# Mutating a minibinder against a LexA-like protein

The target was a bacterial peptidase S24 LexA-like protein.

Target sequence: MQMNEIIDKLKFILQKEGIKNAKDSDVAKTLNIKSDTFYSMKFRNSIPYKQILQFLNERNININTFFYENSLENNSTSLDLNYNILKYYDINASMGGGALNDNISFSEVVIDEKLSDFFGSKDCDIIPCIGDSMEPEIKDDSLCLVDKSKNFKEGGVFAVNTRDGLFIKQVFKSNKGGVYLHSFNLSYADVHYQNGDFLIVGKVVGTISRI

Starting binder: SDNEKRYEKGGESYYLIVDLDENKVIIILGLMDFVYNPKKETLRSFNPFSEKQSEEEADNAQLALMTDEEKENMIEVAREVYKEVMKIVKEKEQ

This is the structural model for those sequences.
Amino acid sequence: MQMNEIIDKLKFILQKEGIKNAKDSDVAKTLNIKSDTFYSMKFRNSIPYKQILQFLNERNININTFFYENSLENNSTSLDLNYNILKYYDINASMGGGALNDNISFSEVVIDEKLSDFFGSKDCDIIPCIGDSMEPEIKDDSLCLVDKSKNFKEGGVFAVNTRDGLFIKQVFKSNKGGVYLHSFNLSYADVHYQNGDFLIVGKVVGTISRI
Amino acid sequence: SDNEKRYEKGGESYYLIVDLDENKVIIILGLMDFVYNPKKETLRSFNPFSEKQSEEEADNAQLALMTDEEKENMIEVAREVYKEVMKIVKEKEQ
């Protein structure tokens, strides 16, 4: 189901509740999503499942009926929504797509509060560092903790979504605009991306490696 | 839709959404998202992966990487699209 179809269903529910001629902004407010984030989600077909499930649960709306027009009747199955702590990006599932905005999947990981405090951030995601391009500083198959709230700093290590995939790289500003992505392993060449061809997802603030 | 426009300028392809209720222009440039405030005439970017973004955060990684010329070009596109959409909206209201 696409985000536009979900919005139409939510508008229908809001109109039944008394909001005449429900707009996208009414849906965004009801889901407690900032309008600019909501419009970006709509354009990119990014579905705010957590907020939608909360909305449905508050109204006792059957989740299967909402998402599946031909869903099974007589279901009382409830979803456990308490598992949303960190996103673990599944790089293997994205190999065919290459771009984060189209085909990246993730799962949720529960991390103890003490471990989260050690890295100094609760707004982190986990992104595996695949390959040896950041060795020896970041070992192949390490887990990178990526803080999405950190600002850009020249020469920092970031998770970068590009048209060629999601990478963990050292990032430098380019005098010609955009960035150079630098690998710590010097057998890899720097790669330039123009603005619009990349997105800084967040700063790597820690790693977890096997010995 | 009357509040959404594609705009080509300087070899860049922009997709713009005028939020009529909040009086803002969402600007999509490839993988990057920006917001233009036509009243304050300010530009900001946001990280769609982050759940913690405020309007008081004037800087994030994407906007910090743009040159003054790139920012000005984006503002000009947003301003032009905003004016076009507002004309269409006013004409339909009579």
């Amino acid at each position: 189901m696409q985000m536009n179809e979900i919005i139409d269903k939510l508008k229908f529910i809001l109109q039944k509740e008394g909001i005449k001629n429900a707009k996208d902004s009414d849906v965004a407010k009801t889901l407690n999503i900032k309008s600019d984030t909501f419009y970006s989600m709509k354009f990119r077909n990014s579905i705010p499942y957590k907020q939608i499930l909360q909305f449905l649960n508050e109204r006792n709306i059957n989740i299967n009926t909402f998402f599946y027009e031909n869903s099974l009747e007589n279901n009382s199955t409830s979803l456990d929504l308490n598992y949303n702590i960190l996103k673990y990006y599944d790089i293997n599932a994205s190999m065919g797509g290459g771009a984060l905005n189209d085909n990246i999947s993730f799962s949720e990981v529960v991390i103890d509060e003490k471990l989260s405090d050690f890295f100094g951030s609760k707004d982190c995601d986990i992104i595996p560092c695949i390959g040896d391009s950041m060795e020896p500083e970041i070992k192949d198959d390490s887990l990178c903790l990526v803080d999405k709230s950190k600002n850009f700093k020249e020469g920092g290590v970031f998770a970068v979504n590009t048209r060629d995939g999601l990478f963990i790289k050292q990032v430098f500003k380019s005098n010609k605009g955009g960035v150079y992505l630098h690998s710590f392993n010097l057998s890899y060449a720097d790669v330039h991306y123009q603005n619009g061809d990349f997105l800084i997802v967040g700063k790597v603030v820690g790693t977890i490696s096997r010995i | 839709s009357d509040n959404e426009k594609r705009y080509e300028k300087g070899g860049e392809s922009y997709y713009l959404i005028v939020d009529l209720d909040e009086n803002k222009v969402i600007i999509i440039l490839g993988l990057m998202d920006f917001v233009y405030n036509p009243k304050k005439e300010t530009l900001r970017s946001f990280n769609p992966f982050s759940e913690k973004q405020s309007e008081e955060e004037a800087d994030n990684a994407q906007l910090a990487l743009m040159t003054d010329e790139e920012k000005e070009n984006m503002i000009e596109v947003a301003r032009e699209v905003y004016k076009e959409v507002m004309k269409i909206v006013k004409e339909k209201e009579q």

Every structure and outcome here was computed, and none was measured.

1. With Met32 to Phe, Phe46 to Gln, Phe49 to Gln and Gln53 to Asp in place, the binder was predicted to underperform the starting design. Phe46 had rested against the target's Asp36, Thr37 and Ser40, and Phe49 against its Leu199 and Val201. Polar glutamines may have weakened that packing, but the variant gave no reliable binding pose to inspect. The start remained the working design.

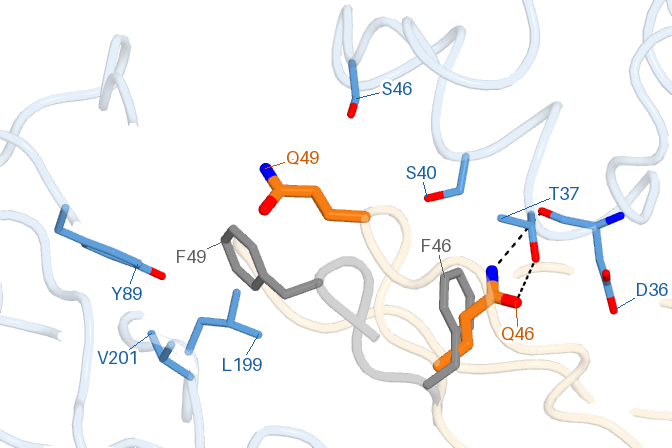
Phe49 to Gln and Phe46 to Gln, with old side chains gray, new ones orange and target residues, including Thr37 and Leu199, blue. Dashes in these pictures mark polar contacts in a single prediction; the description keeps to bonds found in a majority of the models.

2. The binder carrying Ile28 to Phe and Pro48 to Tyr roughly matched the working design in predicted binding. On strand 3, Phe28 kept the contact with target Phe43 and added Ser40. Tyr48 reached from its loop to the target's Ser40, Arg44 and Ser46 while retaining Leu199. The extra contacts brought no clear benefit, and the pair was set aside.

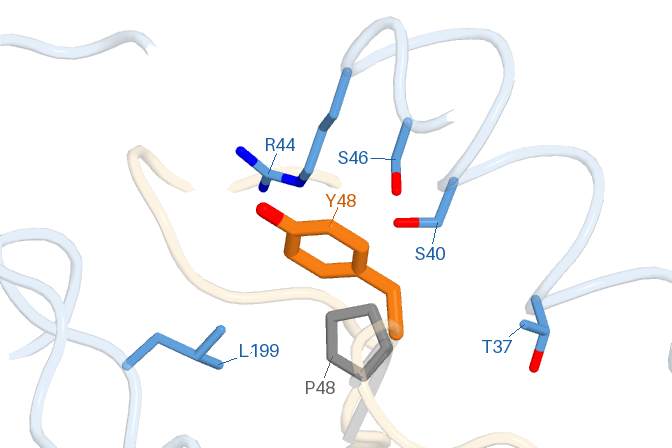
Pro48 to Tyr beside target Ser40, Arg44, Ser46 and Leu199.

3. The Ile28 to Phe, Met32 to Leu and Leu65 to Phe variant showed reduced predicted binding. Leu65, on helix 1, had nestled among the target's Phe152, Lys173, Val179, Phe198 and Ile200. A rigid ring may have fitted this largely hydrophobic patch poorly, although the pose was uncertain and Leu32 could also have been responsible.

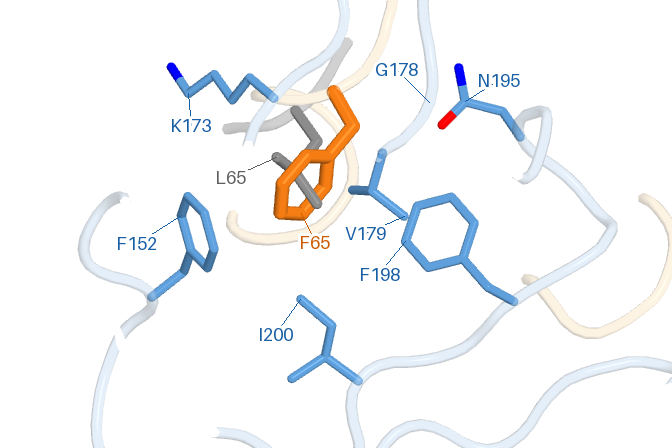
Leu65 to Phe among target Phe152, Val179, Phe198 and Ile200.

4. The mutant with Leu31 to Lys and Met32 to Val was classed as affinity-reducing in the prediction. Leu31 had lain against the target's Thr162, Asp197 and Phe198, with Met32 alongside on Phe198. Burying a charge at position 31 could be costly, and valine has less reach than methionine, but no dependable complex emerged to support either explanation.

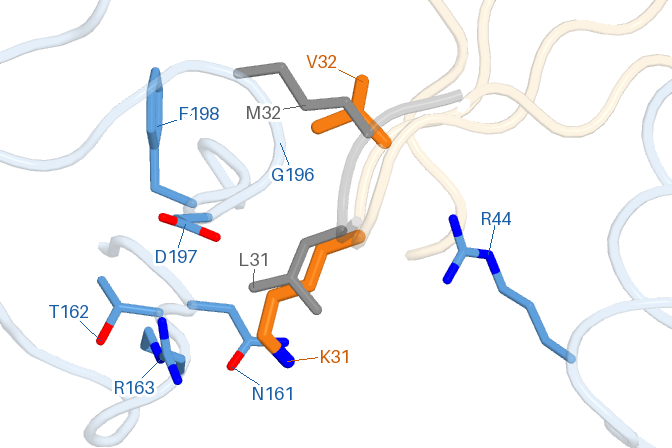
Leu31 to Lys and Met32 to Val near target Thr162, Gly196 and Phe198.

5. Leu31 to Gln with Glu55 to Tyr was predicted to weaken affinity greatly. The variant could not be placed with confidence. Glu55 had only grazed target Lys34, whereas Leu31 had combined packing with a backbone hydrogen bond to target Gly196. This again suggested that position 31 preferred a hydrophobic side chain, though it was never changed alone.

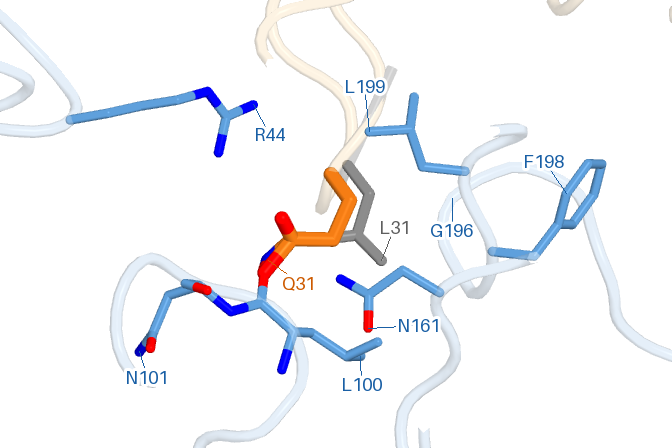
Leu31 to Gln near target Gly196 and Phe198.

6. With Gln62 to Arg and Ala64 to Leu on helix 1, the binder was expected to fall short of the working design. Gln62 had touched target Leu199 and hydrogen-bonded to the backbone of target Ile200, while Ala64's backbone had bonded to target Lys173. Larger side chains might have disturbed this close approach, but the new pose was unresolved.

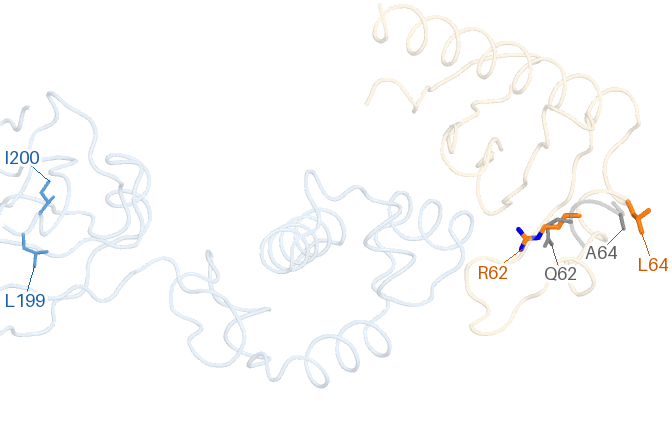
Gln62 to Arg and Ala64 to Leu, with target Leu199 and Ile200.

7. The binder carrying Ile28 to Phe, Met32 to Gln, Pro48 to Tyr and Val89 to Ile outperformed the working design in predicted binding. On strand 4, Met32 had packed against the target's Asn195, Gly196 and Phe198. Glutamine, similar in length but tipped with an amide, hydrogen-bonded to the backbone of the latter two. Because the aromatic pair had been neutral in variant 2 and Ile89 made no lasting target contact, Gln32 was the likeliest contributor, though it was not isolated. All four mutations were carried forward.

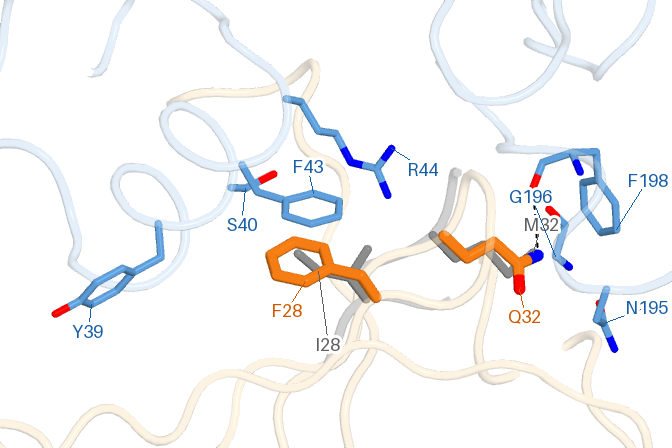
Met32 to Gln and Ile28 to Phe, with target Ser40, Phe43, Gly196 and Phe198.

8. The Glu12 to Lys, Ile26 to Val and Val35 to Thr variant showed improved computed binding. Threonine is shaped like valine but carries a hydroxyl, and Thr35 added a hydrogen bond to the existing packing on target Asp36. Lys12 bonded to the backbone of target Asn195, which Glu12 had hardly reached, and Val26 stayed against target Tyr39. Either new bond may have helped, and this became the working design.

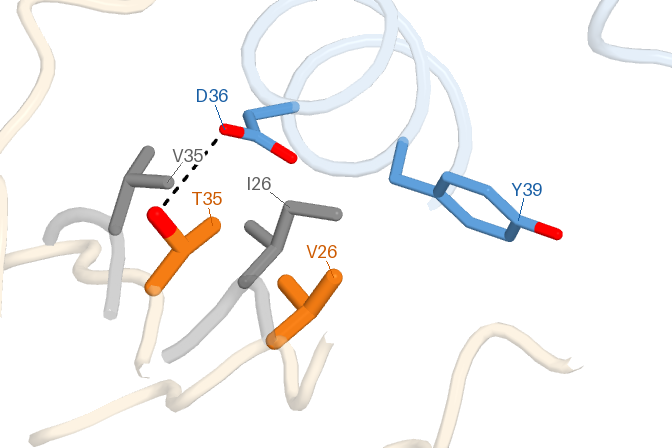
Ile26 to Val and Val35 to Thr beside target Asp36 and Tyr39.

9. The mutant with Thr67 to Lys and Glu70 to Ala was predicted to be strongly affinity-reducing. Lys67 gained a hydrogen bond to the backbone of target Asn175, but Ala70, on helix 2, could not keep glutamate's bond to target Asn195. The binder's Gln32 lost its bond to that asparagine too, suggesting that the polar network there mattered more than the new contact.

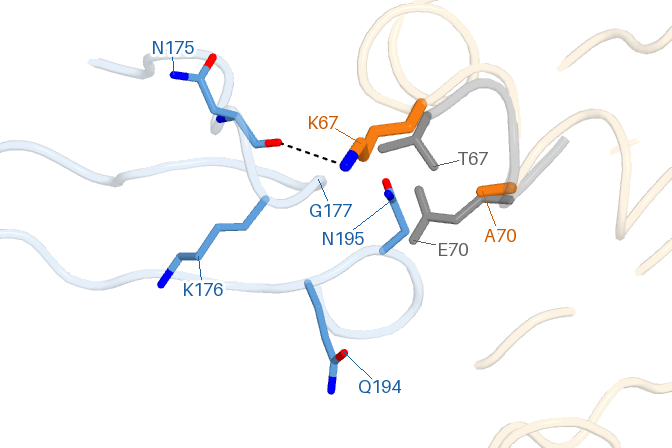
Thr67 to Lys and Glu70 to Ala near target Asn175 and Asn195.

10. Ala61 to Ile with Asn73 to Asp improved the modelled affinity. Ala61, on helix 1, had only brushed target Phe152, whereas isoleucine packed against the target's Phe152, Phe158 and Ile200. Position 73 had no persistent target contact before or after, so better filling of this hydrophobic patch was the more plausible cause. Both mutations joined the working design.

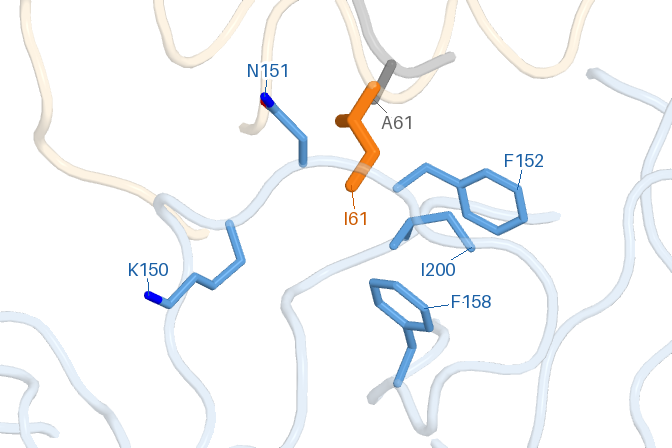
Ala61 to Ile beside target Phe152, Phe158 and Ile200.

11. With Asp21 to Asn, Gly30 to Asp, Tyr48 to Glu and Glu57 to Leu in place, predicted binding fell far below that of the working design. Asp21 had hydrogen-bonded to target Ser25, Gly30's backbone had bonded to target Arg44, and Tyr48 had leaned on target Arg44 and Leu199. Losing the ring or glycine's backbone freedom could have hurt, but without a trustworthy pose the cause stayed open.

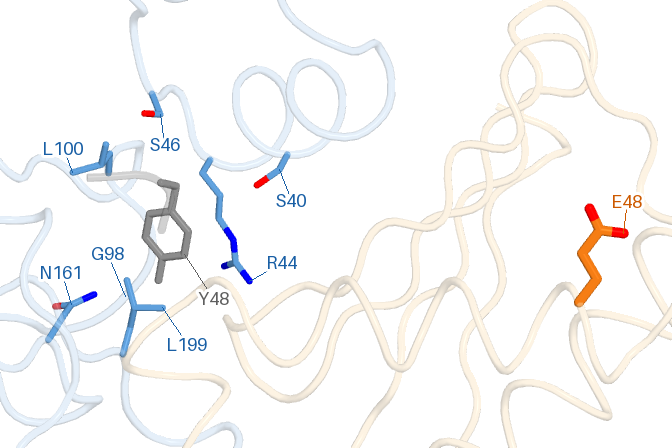
Tyr48 to Glu, laid onto the earlier design's pose, near target Arg44, Ser46 and Leu199.

12. The binder carrying Gln32 to Met, Tyr48 to Glu, Glu51 to Pro and Lys52 to Glu greatly underperformed the working design in predicted binding. Glu48 and Glu52 formed salt bridges with target Arg44 and Lys50, respectively. However, Met32 gave up glutamine's hydrogen bonds, and Pro51 lost those that glutamate had made to the backbone of the target's Tyr49 and Lys50. The new charge pairs apparently could not compensate.

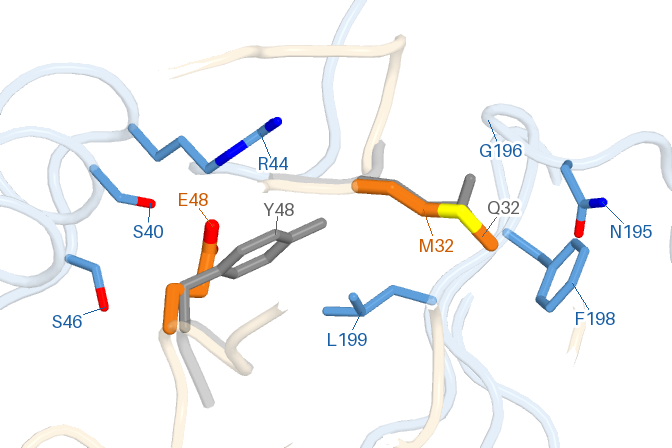
Gln32 to Met and Tyr48 to Glu, with target Arg44, Asn195, Gly196 and Phe198.

13. The Thr35 to Glu, Tyr48 to Ser and Glu51 to His variant showed weaker predicted binding. Glu35 put a negative charge beside target Asp36, where threonine had offered a hydrogen bond. The small Ser48 lost tyrosine's packing, and His51 bonded to target Gln51 but let go of target Tyr49 and Lys50. Any of these could explain the decline.

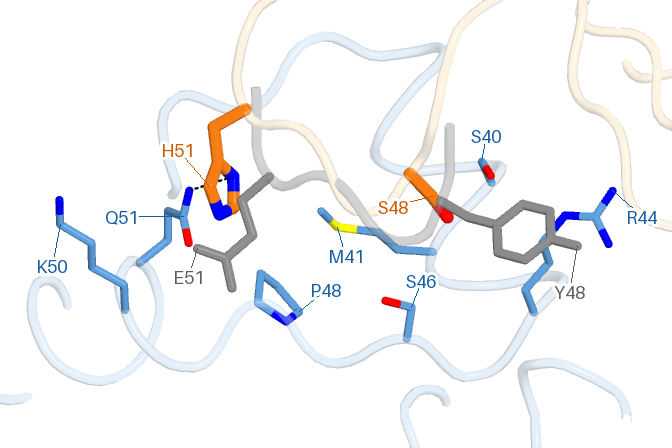
Glu51 to His and Tyr48 to Ser near target Arg44, Ser46, Lys50 and Gln51.

14. The mutant with Asn47 to Glu and Phe49 to Tyr was computed to be affinity-reducing. In the working design, Phe49 sat among the target's Tyr89, Leu100, Ile104, Asn161, Leu199 and Val201. Tyr49 lost those contacts, perhaps because its hydroxyl did not suit the mostly nonpolar pocket. Glu47 also lost asparagine's bond to the backbone of target Val201, so neither mutation could be singled out.

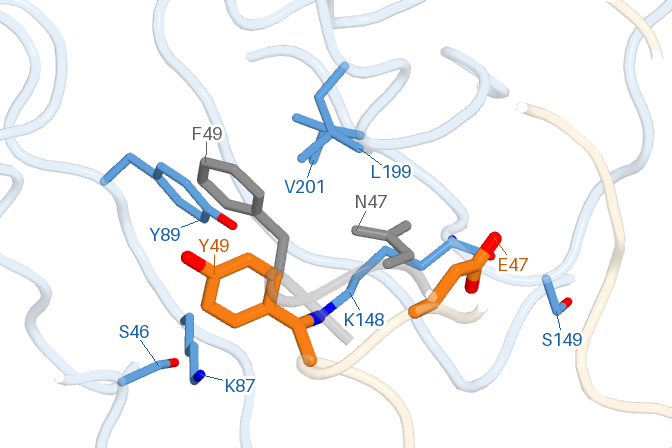
Phe49 to Tyr and Asn47 to Glu, with target Tyr89, Lys148, Leu199 and Val201.

15. Gln32 to Arg with Glu57 to Ser sharply weakened the predicted affinity. Arg32 still hydrogen-bonded to target Asn195, but not to the backbone of target Gly196 and Phe198. Glu57 had scarcely met target Asn151, so the lost backbone bonds seemed the likelier cause, though the binder's Glu51 also lost contacts.

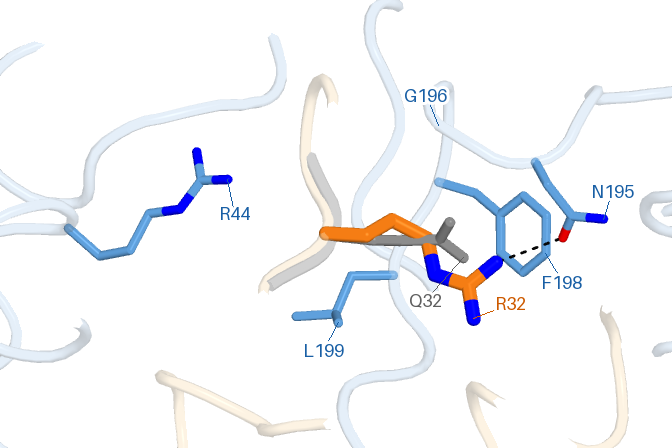
Gln32 to Arg beside target Asn195, Gly196 and Phe198.

The best design was variant 10, predicted to bind far better than the start. It carried Glu12 to Lys, Ile26 to Val, Ile28 to Phe, Met32 to Gln, Val35 to Thr, Pro48 to Tyr, Ala61 to Ile, Asn73 to Asp and Val89 to Ile.

Final binder: SDNEKRYEKGGKSYYLIVDLDENKVVIFLGLQDFTYNPKKETLRSFNYFSEKQSEEEADNIQLALMTDEEKEDMIEVAREVYKEVMKIIKEKEQ

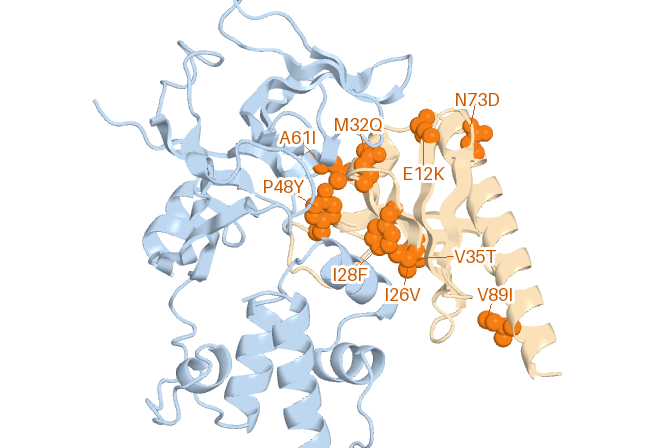
The final complex, with the target pale blue, the binder pale orange and side chains that differ from the start as orange spheres.

Because mutations came in groups, the preferences of single positions remain inferences. The predictions favored hydrophobic binder residues around the target's Phe198 to Val201 stretch: leucine at 31 and 65, phenylalanine at 49 and isoleucine at 61, with tyrosine at 48 spanning target Arg44 and Leu199. They also favored well-placed hydrogen bonds from the binder's Gln32, Asn47, Glu51 and Gln62 to the target's backbone, from Thr35 to target Asp36, and from Glu70 to target Asn195.

They disfavored variants that made binder position 31 or 49 more polar, added bulk at 62, 64 or 65, removed the ring at 48, or put an acid at 35 beside target Asp36. New salt bridges appeared a poor trade for existing packing and hydrogen bonds to the target's backbone.